# Shaping a minibinder for a Cytophagales protein

An aspartate on one of the target's helices, surrounded by binder arginines, was the landmark of this site. The target was a type 1 periplasmic binding fold superfamily protein from Cytophagales, and the partner was a 64-residue helical minibinder. None of these binders was made or assayed; their structures and binding effects are all predictions.

Target: MFTKRLFLPLLAVALLTGACNRDEENVAPDEDNERITTVTLRLTNKANAGETVTAVLDGLAADGSQPGTLAASLILKPNAAYSMRIELADKSKTPAADITAYIKDEANEHLLVYRPSAGLNMTVTPNDRDTNPAPGPFPVGLTADVTTGAASSGKLNVVLRHQPGTKNGTATPGTSDLDVNFDVSIRQ

Starting binder: QPIEDMTIEELYERIRQIQAQLKELRAAIEEGASAAIAARIAALREERDRLYDRFYELLDQQQQ

Structure prediction before any mutation:
């Protein structure tokens, strides 16, 4: 007395992989738009508009970090005032993507943080604003006032924070899209 | 309404509206590039920049 043959029921038919793709889609486009290969600092002496000082880091890693062989220098006058702007680009795209313009479009979610090293007589004060409601508006850092003191040298650390929904005027929320150092010499 | 007649709050509200429109247009460009969408983005960025210029002018006046 034997029965049977039987068949596997292949009833897991409505396995919906489409929903997983939607979640991954939301993450990927934003990460592509935030790739930064090139950072330019451009400073103009407030007492002499013809004096412009430029430093360029070109060839950053995919995570916005600085390879150990990549360096750029600013040579600034002592006891001076400069206007500074930062320019960000992704040259891995054709044409190169204007990341500065993207950061400006998304100002309520981004913060540039400038940190002069100890012993460098330099102060960087962002002078732009986002449109966050109270306790905002907060700085963005695409433009800044720079003042120098006595002759000195060190590094200027520049960090771009991405702070979607959490921007509060401090560096703490979010993640870093950029973390680089420029060499700075304040001298005649 | 001319930009020179806007209050700080009206400037911020218009800038936030432009930022929302730019976010939608950038998402649309990722689905398919279009010269018309790119031109719209450029025009909105230009208007936003003029609104910001007026905003900073008013801030300077308040600090006087």
């Amino acid at each position: 007395m034997f029965t049977k043959r039987l068949f596997l029921p292949l009833l897991a038919v409505a396995l919906l992989t489409g929903a997983c793709n939607r979640d991954e889609e939301n993450v990927a486009p934003d990460e592509d738009n935030e790739r930064i290969t090139t950072v330019t600092l451009r400073l103009t002496n407030k007492a002499n508009a013809g004096e412009t000082v430029t430093a360029v880091l070109d060839g950053l890693a995919a995570d916005g970090s600085q390879p150990g062989t990549l360096a750029a220098s600013l040579i600034l006058k002592p006891n001076a005032a400069y206007s500074m702007r930062i320019e960000l680009a992704d040259k891995s795209k054709t044409p190169a993507a204007d990341i500065t313009a993207y950061i400006k479009d998304e100002a309520n979610e981004h913060l540039l943080v400038y940190r002069p090293s100890a012993g460098l007589n330099m102060t960087v004060t962002p002078n732009d604003r986002d449109t966050n409601p109270a306790p905002g508006p907060f700085p963005v850092g695409l433009t800044a006032d720079v003042t120098t003191g006595a002759a000195s040298s060190g590094k200027l650390n520049v960090v771009l924070r991405h702070q979607p929904g959490t921007k509060n005027g401090t560096a703490t929320p979010g993640t870093s899209d950029l973390d680089v150092n420029f060499d700075v010499s304040i001298r005649q | 309404q001319p930009i020179e007649d806007m209050t700080i709050e009206e400037l911020y509200e218009r800038i936030r509206q432009i930022q929302a429109q730019l976010k939608e247009l950038r998402a649309a460009i990722e689905e398919g590039a279009s010269a018309a969408i790119a031109a719209r983005i450029a025009a909105l960025r230009e208007e936003r920049d003029r609104l910001y210029d007026r905003f900073y002018e008013l801030l300077d006046q308040q600090q006087q």

That aspartate, Asp105, lay in a charged patch with Lys104, Glu106 and Glu109, near a loop carrying Arg129 and Thr131. Residues numbered above 100 are the target's, and the rest are the binder's unless marked. Each variant was made from, and compared with, the best design so far, which we'll call the parent.

## 1. Lys23Asp

We began on helix 1, where Lys23 formed a salt bridge with Glu109. The predicted effect was strongly negative. Asp23 lost the bridge and sat near Glu106, so attraction had probably become repulsion.

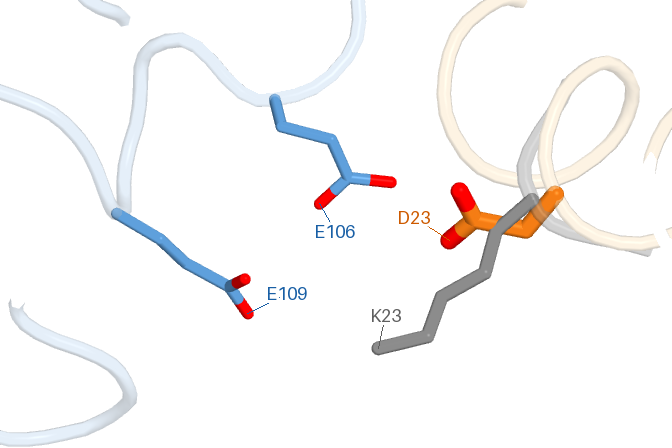
Lys23Asp near Glu106 and Glu109, with the old side chain gray, the new one orange and target residues blue. These views use one predicted model apiece and draw its polar contacts as dashes; only those that persist from model to model count as bonds in the text.

## 2. Arg45Phe

On helix 2, Arg45 paired with Asp105. Phenylalanine had a large negative predicted effect, and the binder could no longer be placed reliably. An uncharged ring cannot make that salt bridge, which may explain it.

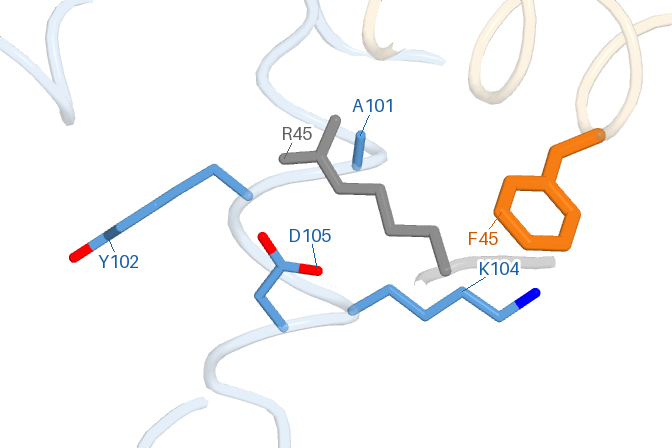
Arg45Phe overlaid on the parent's pose, near Ala101, Lys104 and Asp105.

## 3. Glu30Asp and Arg45Trp

Glu30 had no lasting contact, while Arg45 bridged to Asp105. Together the mutations were sharply negative in the prediction, leaving the binding position uncertain. The missing arginine was the likelier cause, though neither change was isolated.

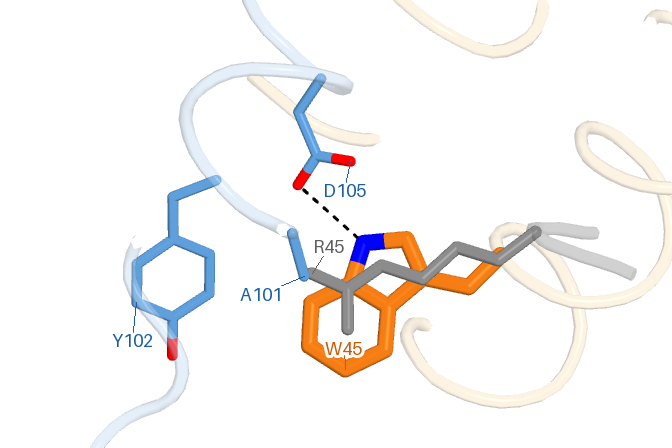
Arg45Trp near Ala101, Tyr102 and Asp105.

## 4. Tyr56Glu

Tyr56, on helix 2, rested against Asp128 and hydrogen-bonded to the Arg129 backbone. The predicted effect was negative. Glu56 kept a backbone bond and added a salt bridge to Arg129, which Leu59 now touched too. Perhaps an exposed ion pair was worth less than the ring's broad surface.

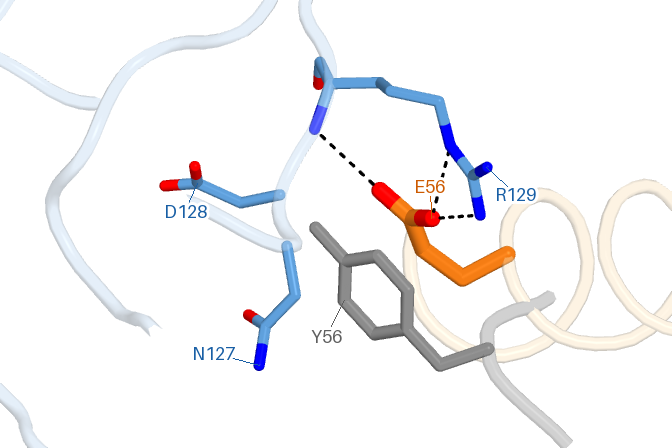
Tyr56Glu near Asn127, Asp128 and Arg129.

## 5. Arg48Asn

Arg48, also on helix 2, bridged to Asp105 and lay along Lys104 despite their like charges. Here the predicted effect was large and negative. Asn48, probably too short and lacking the charge, held no steady contact. Arg26 also stopped leaning on Asp105, and Tyr52 lost its bond to the Arg129 backbone.

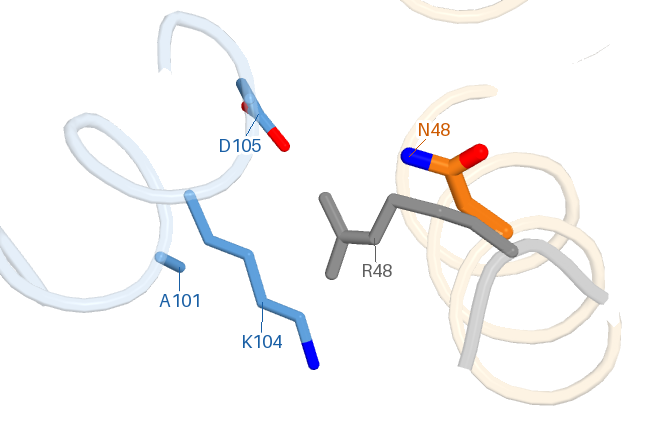
Arg48Asn near Ala101, Lys104 and Asp105.

## 6. Gln19Arg

Back on helix 1, Gln19 hydrogen-bonded to Thr131. The predicted effect was positive, and this variant became the parent. Arg19 lay against Asn108 and bridged to Glu109, suggesting that a long cation suited this acidic edge. The binder also shifted, bringing Tyr52 against Lys104 and Tyr56 to Pro137 and the Asp130 backbone, while Tyr12 eased away from Thr131.

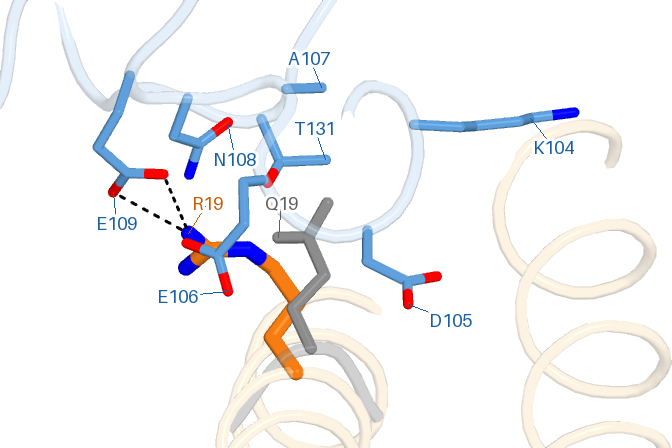
Gln19Arg near Asn108, Glu109 and Thr131.

## 7. Phe55Trp

Phe55, on helix 2, sat against Thr131. Enlarging it gave a strongly negative predicted effect. No dependable binding arrangement emerged; possibly the bigger ring lacked room among this parent's side chains.

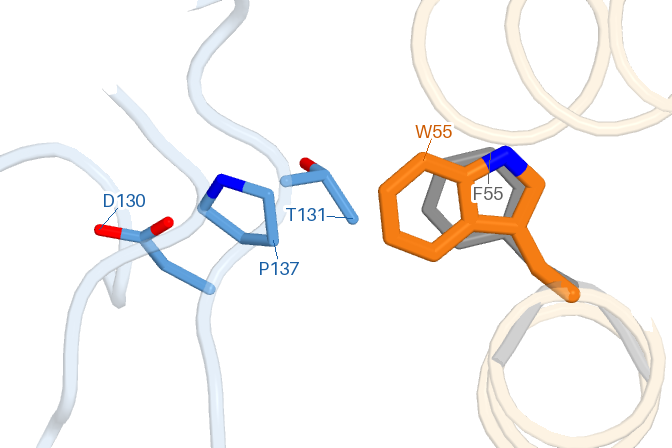
Phe55Trp overlaid on the parent's pose, near Asp130, Thr131 and Pro137.

## 8. Arg19Ser and Arg48Leu

Arg19 engaged Asn108 and Glu109, and Arg48 engaged Lys104 and Asp105. The pair's predicted effect was heavily negative. The binder moved, with Ser19 bonding to the Asp105 backbone and Leu48 only grazing its old partners. The lost salt bridges probably mattered, but their shares could not be separated.

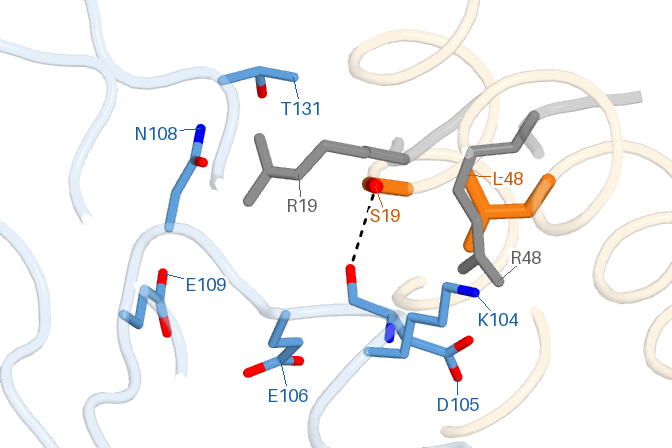
Arg19Ser and Arg48Leu near Lys104, Asp105, Asn108 and Glu109.

## 9. Ile15Val

Ile15, on helix 1, touched Thr131. Removing a single carbon had a large negative predicted effect. Val15 still reached Thr131, but Arg45 left Ala101, Tyr52 left Lys104, and Glu30 approached the target's like-charged Glu34. A subtly altered fit may be responsible, though the local contacts did not explain so large a loss.

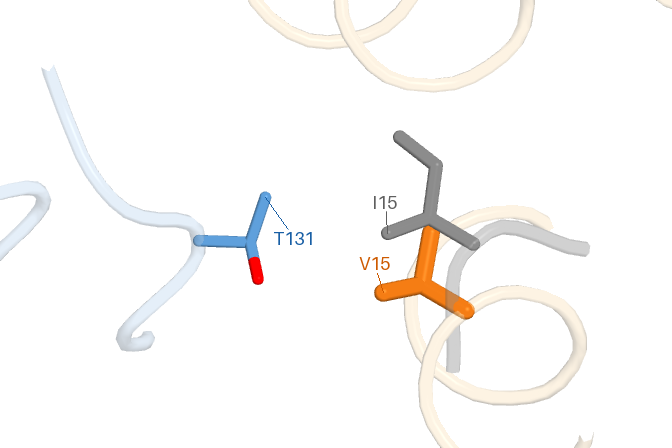
Ile15Val beside Thr131.

## 10. Arg45Lys

In this parent, Arg45 touched Ala101 as well as bridging to Asp105. With lysine, the predicted effect was strongly negative. Lys45 kept the bridge and bonded to the Asp105 backbone, but the binder sat differently. Charge alone was apparently insufficient; arginine's reach and flat tip may have set the orientation.

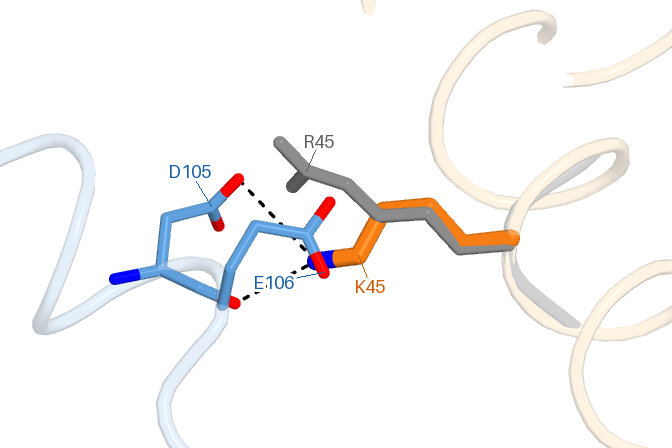
Arg45Lys near Asp105 and Glu106, with the parent overlaid on the new pose.

## 11. Tyr12Asn and Arg45Val

Tyr12, on helix 1, only brushed Thr131 and Pro133, while Arg45 met Ala101 and Asp105. The prediction showed a large negative effect and no trustworthy placement. Losing the arginine could have sufficed, so the role of Asn12 stayed unclear.

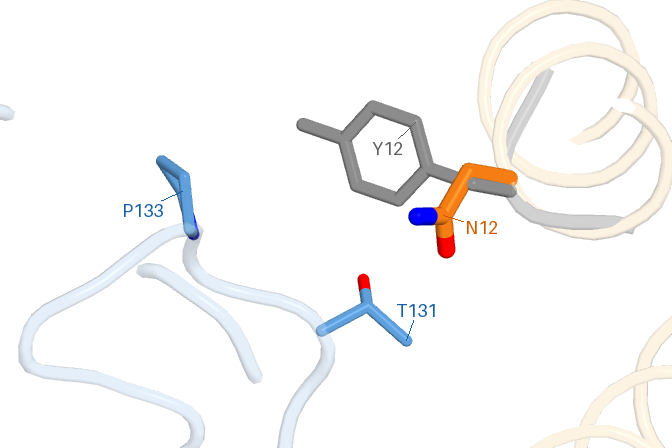
Tyr12Asn overlaid on the parent's pose, near Thr131 and Pro133.

## 12. Tyr12Lys and Asp60Gln

This variant altered the lightly touching Tyr12 along with Asp60, which bridged from helix 2 to Arg129. Its predicted effect was sharply negative, and the docking was unresolved. Removing an acid and adding a base may have disfavored the approach to Arg129, but either mutation could have been responsible.

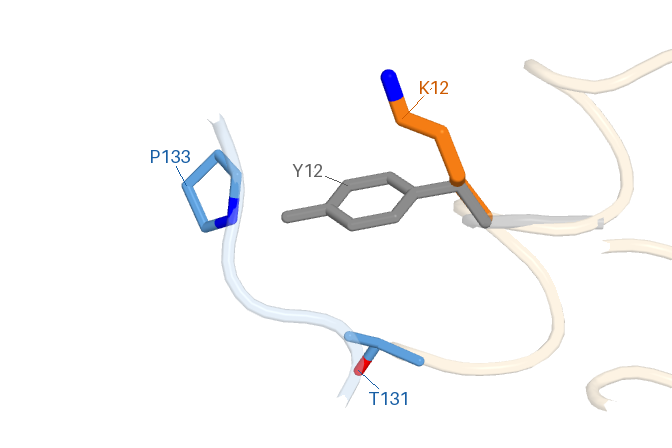
Tyr12Lys overlaid on the parent's pose, near Thr131 and Pro133.

## 13. Tyr12Phe and Arg45Lys

Tyr12 skimmed the loop, and Arg45 held Ala101 and Asp105. These conservative swaps had a strongly negative predicted effect, with no well-defined complex. Lys45 had already been costly alone, making it the natural suspect.

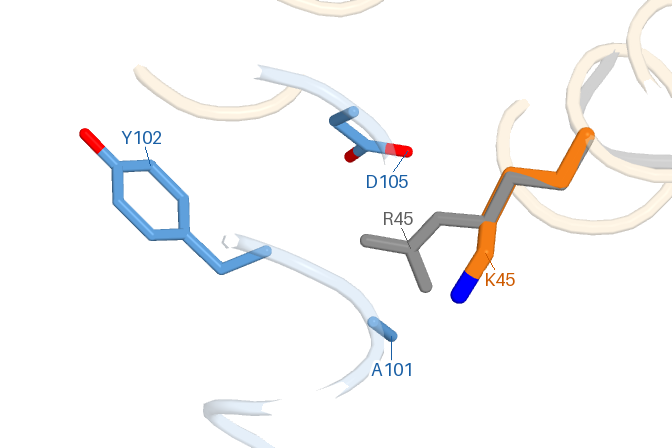
Arg45Lys overlaid on the parent's pose, near Ala101, Tyr102 and Asp105.

## 14. Tyr52Ser and Phe55Trp

Tyr52 lay against Lys104 and Thr131, and Phe55, a helical turn away, against Thr131. The predicted effect was positive, and both mutations passed into the new parent. Ser52 hardly reached Thr131, whereas Trp55 covered Thr131 and Pro137. The binder shifted, settling Tyr12 onto Pro133 and drawing Arg45 off Ala101.

Recall that tryptophan alone had been strongly unfavorable in the same parent. Serine presumably made room for it, although serine was never tried by itself.

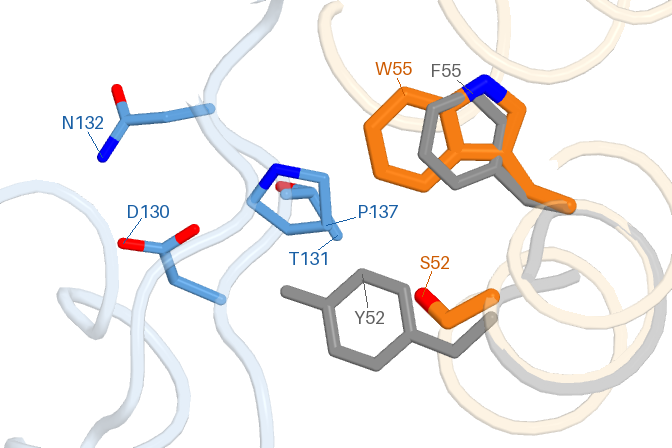
Tyr52Ser and Phe55Trp near Thr131 and Pro137, with the parent overlaid on the new pose.

## 15. Tyr12Phe

Tyr12 now rested on Pro133. Deleting its hydroxyl had a negative predicted effect. Phe12 met Thr131, Asn132 and Pro137, and the binder moved. Arg19 traded Asn108 and Glu109 for hydrogen bonds to Thr131 and the Lys104 backbone, so the new packing may have cost a more useful salt bridge.

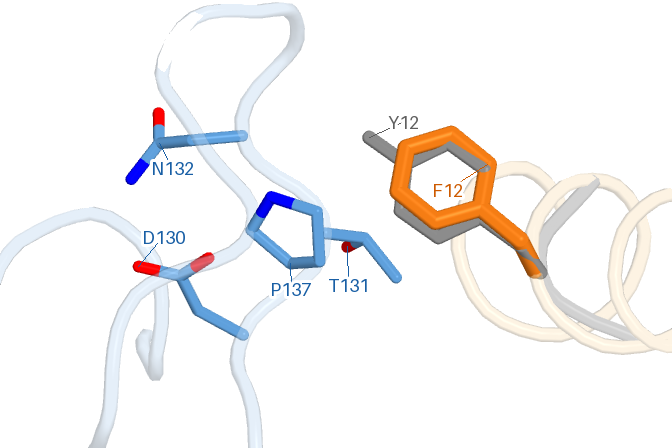
Tyr12Phe near Thr131, Asn132 and Pro137, with the parent overlaid on the new pose.

## 16. Glu9Gln and Glu24Arg

Neither of these helix 1 glutamates touched the target consistently. The predicted effect was essentially neutral, and the parent was kept. The replacements found no steady partners either, suggesting that added positive charge did little away from the interface.

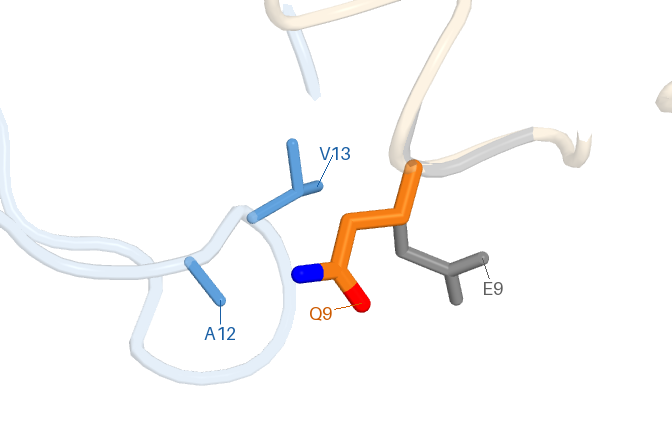
Glu9Gln near the target's Ala12 and Val13, with the parent overlaid on the new pose.

## 17. Lys23Tyr and Arg45Ser

By now Lys23 just grazed Glu106, while Arg45 still paired with Asp105. A large negative effect was predicted, and the binder found no convincing position. This fitted the other losses of Arg45, although Tyr23 may have contributed.

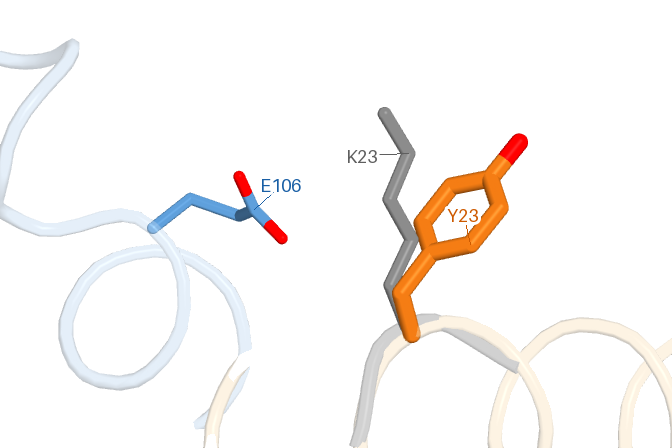
Lys23Tyr overlaid on the parent's pose, near Glu106.

## 18. Tyr12Lys

This mutation replaced the ring resting on Pro133. The predicted effect was strongly negative. Lys12 made only glancing contact with Thr131 and Pro137, the binder shifted, and Leu59 left Pro137. As with phenylalanine, Arg19 abandoned Asn108 and Glu109, hinting that tyrosine helped keep the binder aligned.

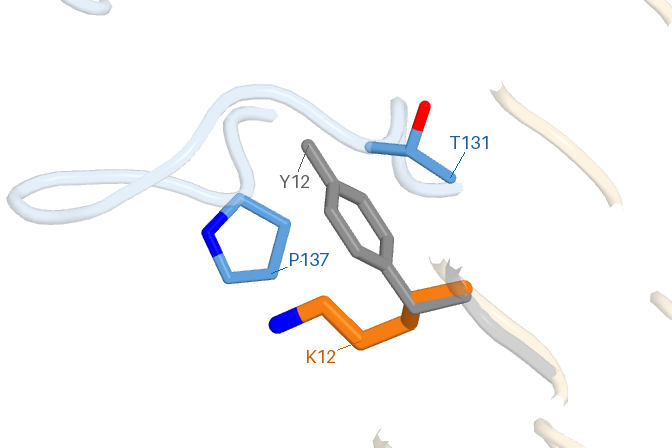
Tyr12Lys near Thr131 and Pro137, with the parent overlaid on the new pose.

## What this target wants

The best design was variant 14, carrying Gln19Arg, Tyr52Ser and Phe55Trp. It was predicted to be far better than the start, with a confidently modelled interface.

Final binder: QPIEDMTIEELYERIRQIRAQLKELRAAIEEGASAAIAARIAALREERDRLSDRWYELLDQQQQ

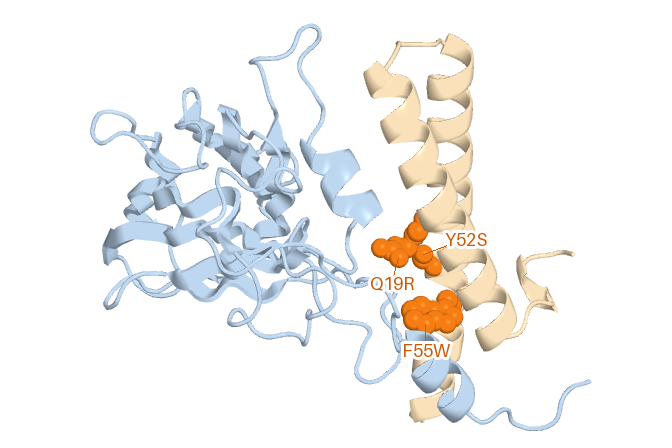
The final complex, with the target pale blue, the binder pale orange and the mutated side chains as orange spheres.

At the charged patch, the predictions favored long, basic side chains: Arg45 and Arg48 at Asp105, and Arg19 at Glu109. Position 45 accepted none of the substitutes tried, even lysine. Arg26 bridged to Asp105 and Glu106, Leu22 touched Asp105, and Asp49 paired with Lys104, though those binder positions were never varied.

At the loop, the predictions favored closely fitted rings and nonpolar groups: Tyr12 on Pro133, Ile15 on Thr131, and Trp55 across Thr131 and Pro137, with a small residue at 52. Tyr56 bonded to the loop's backbone, flanked by Leu59 on Pro137 and Asp60 paired with Arg129.

The predictions argued against an acid at 23 or 56, replacing the interface arginines or Tyr12, shortening Ile15, and enlarging position 55 while tyrosine remained at 52.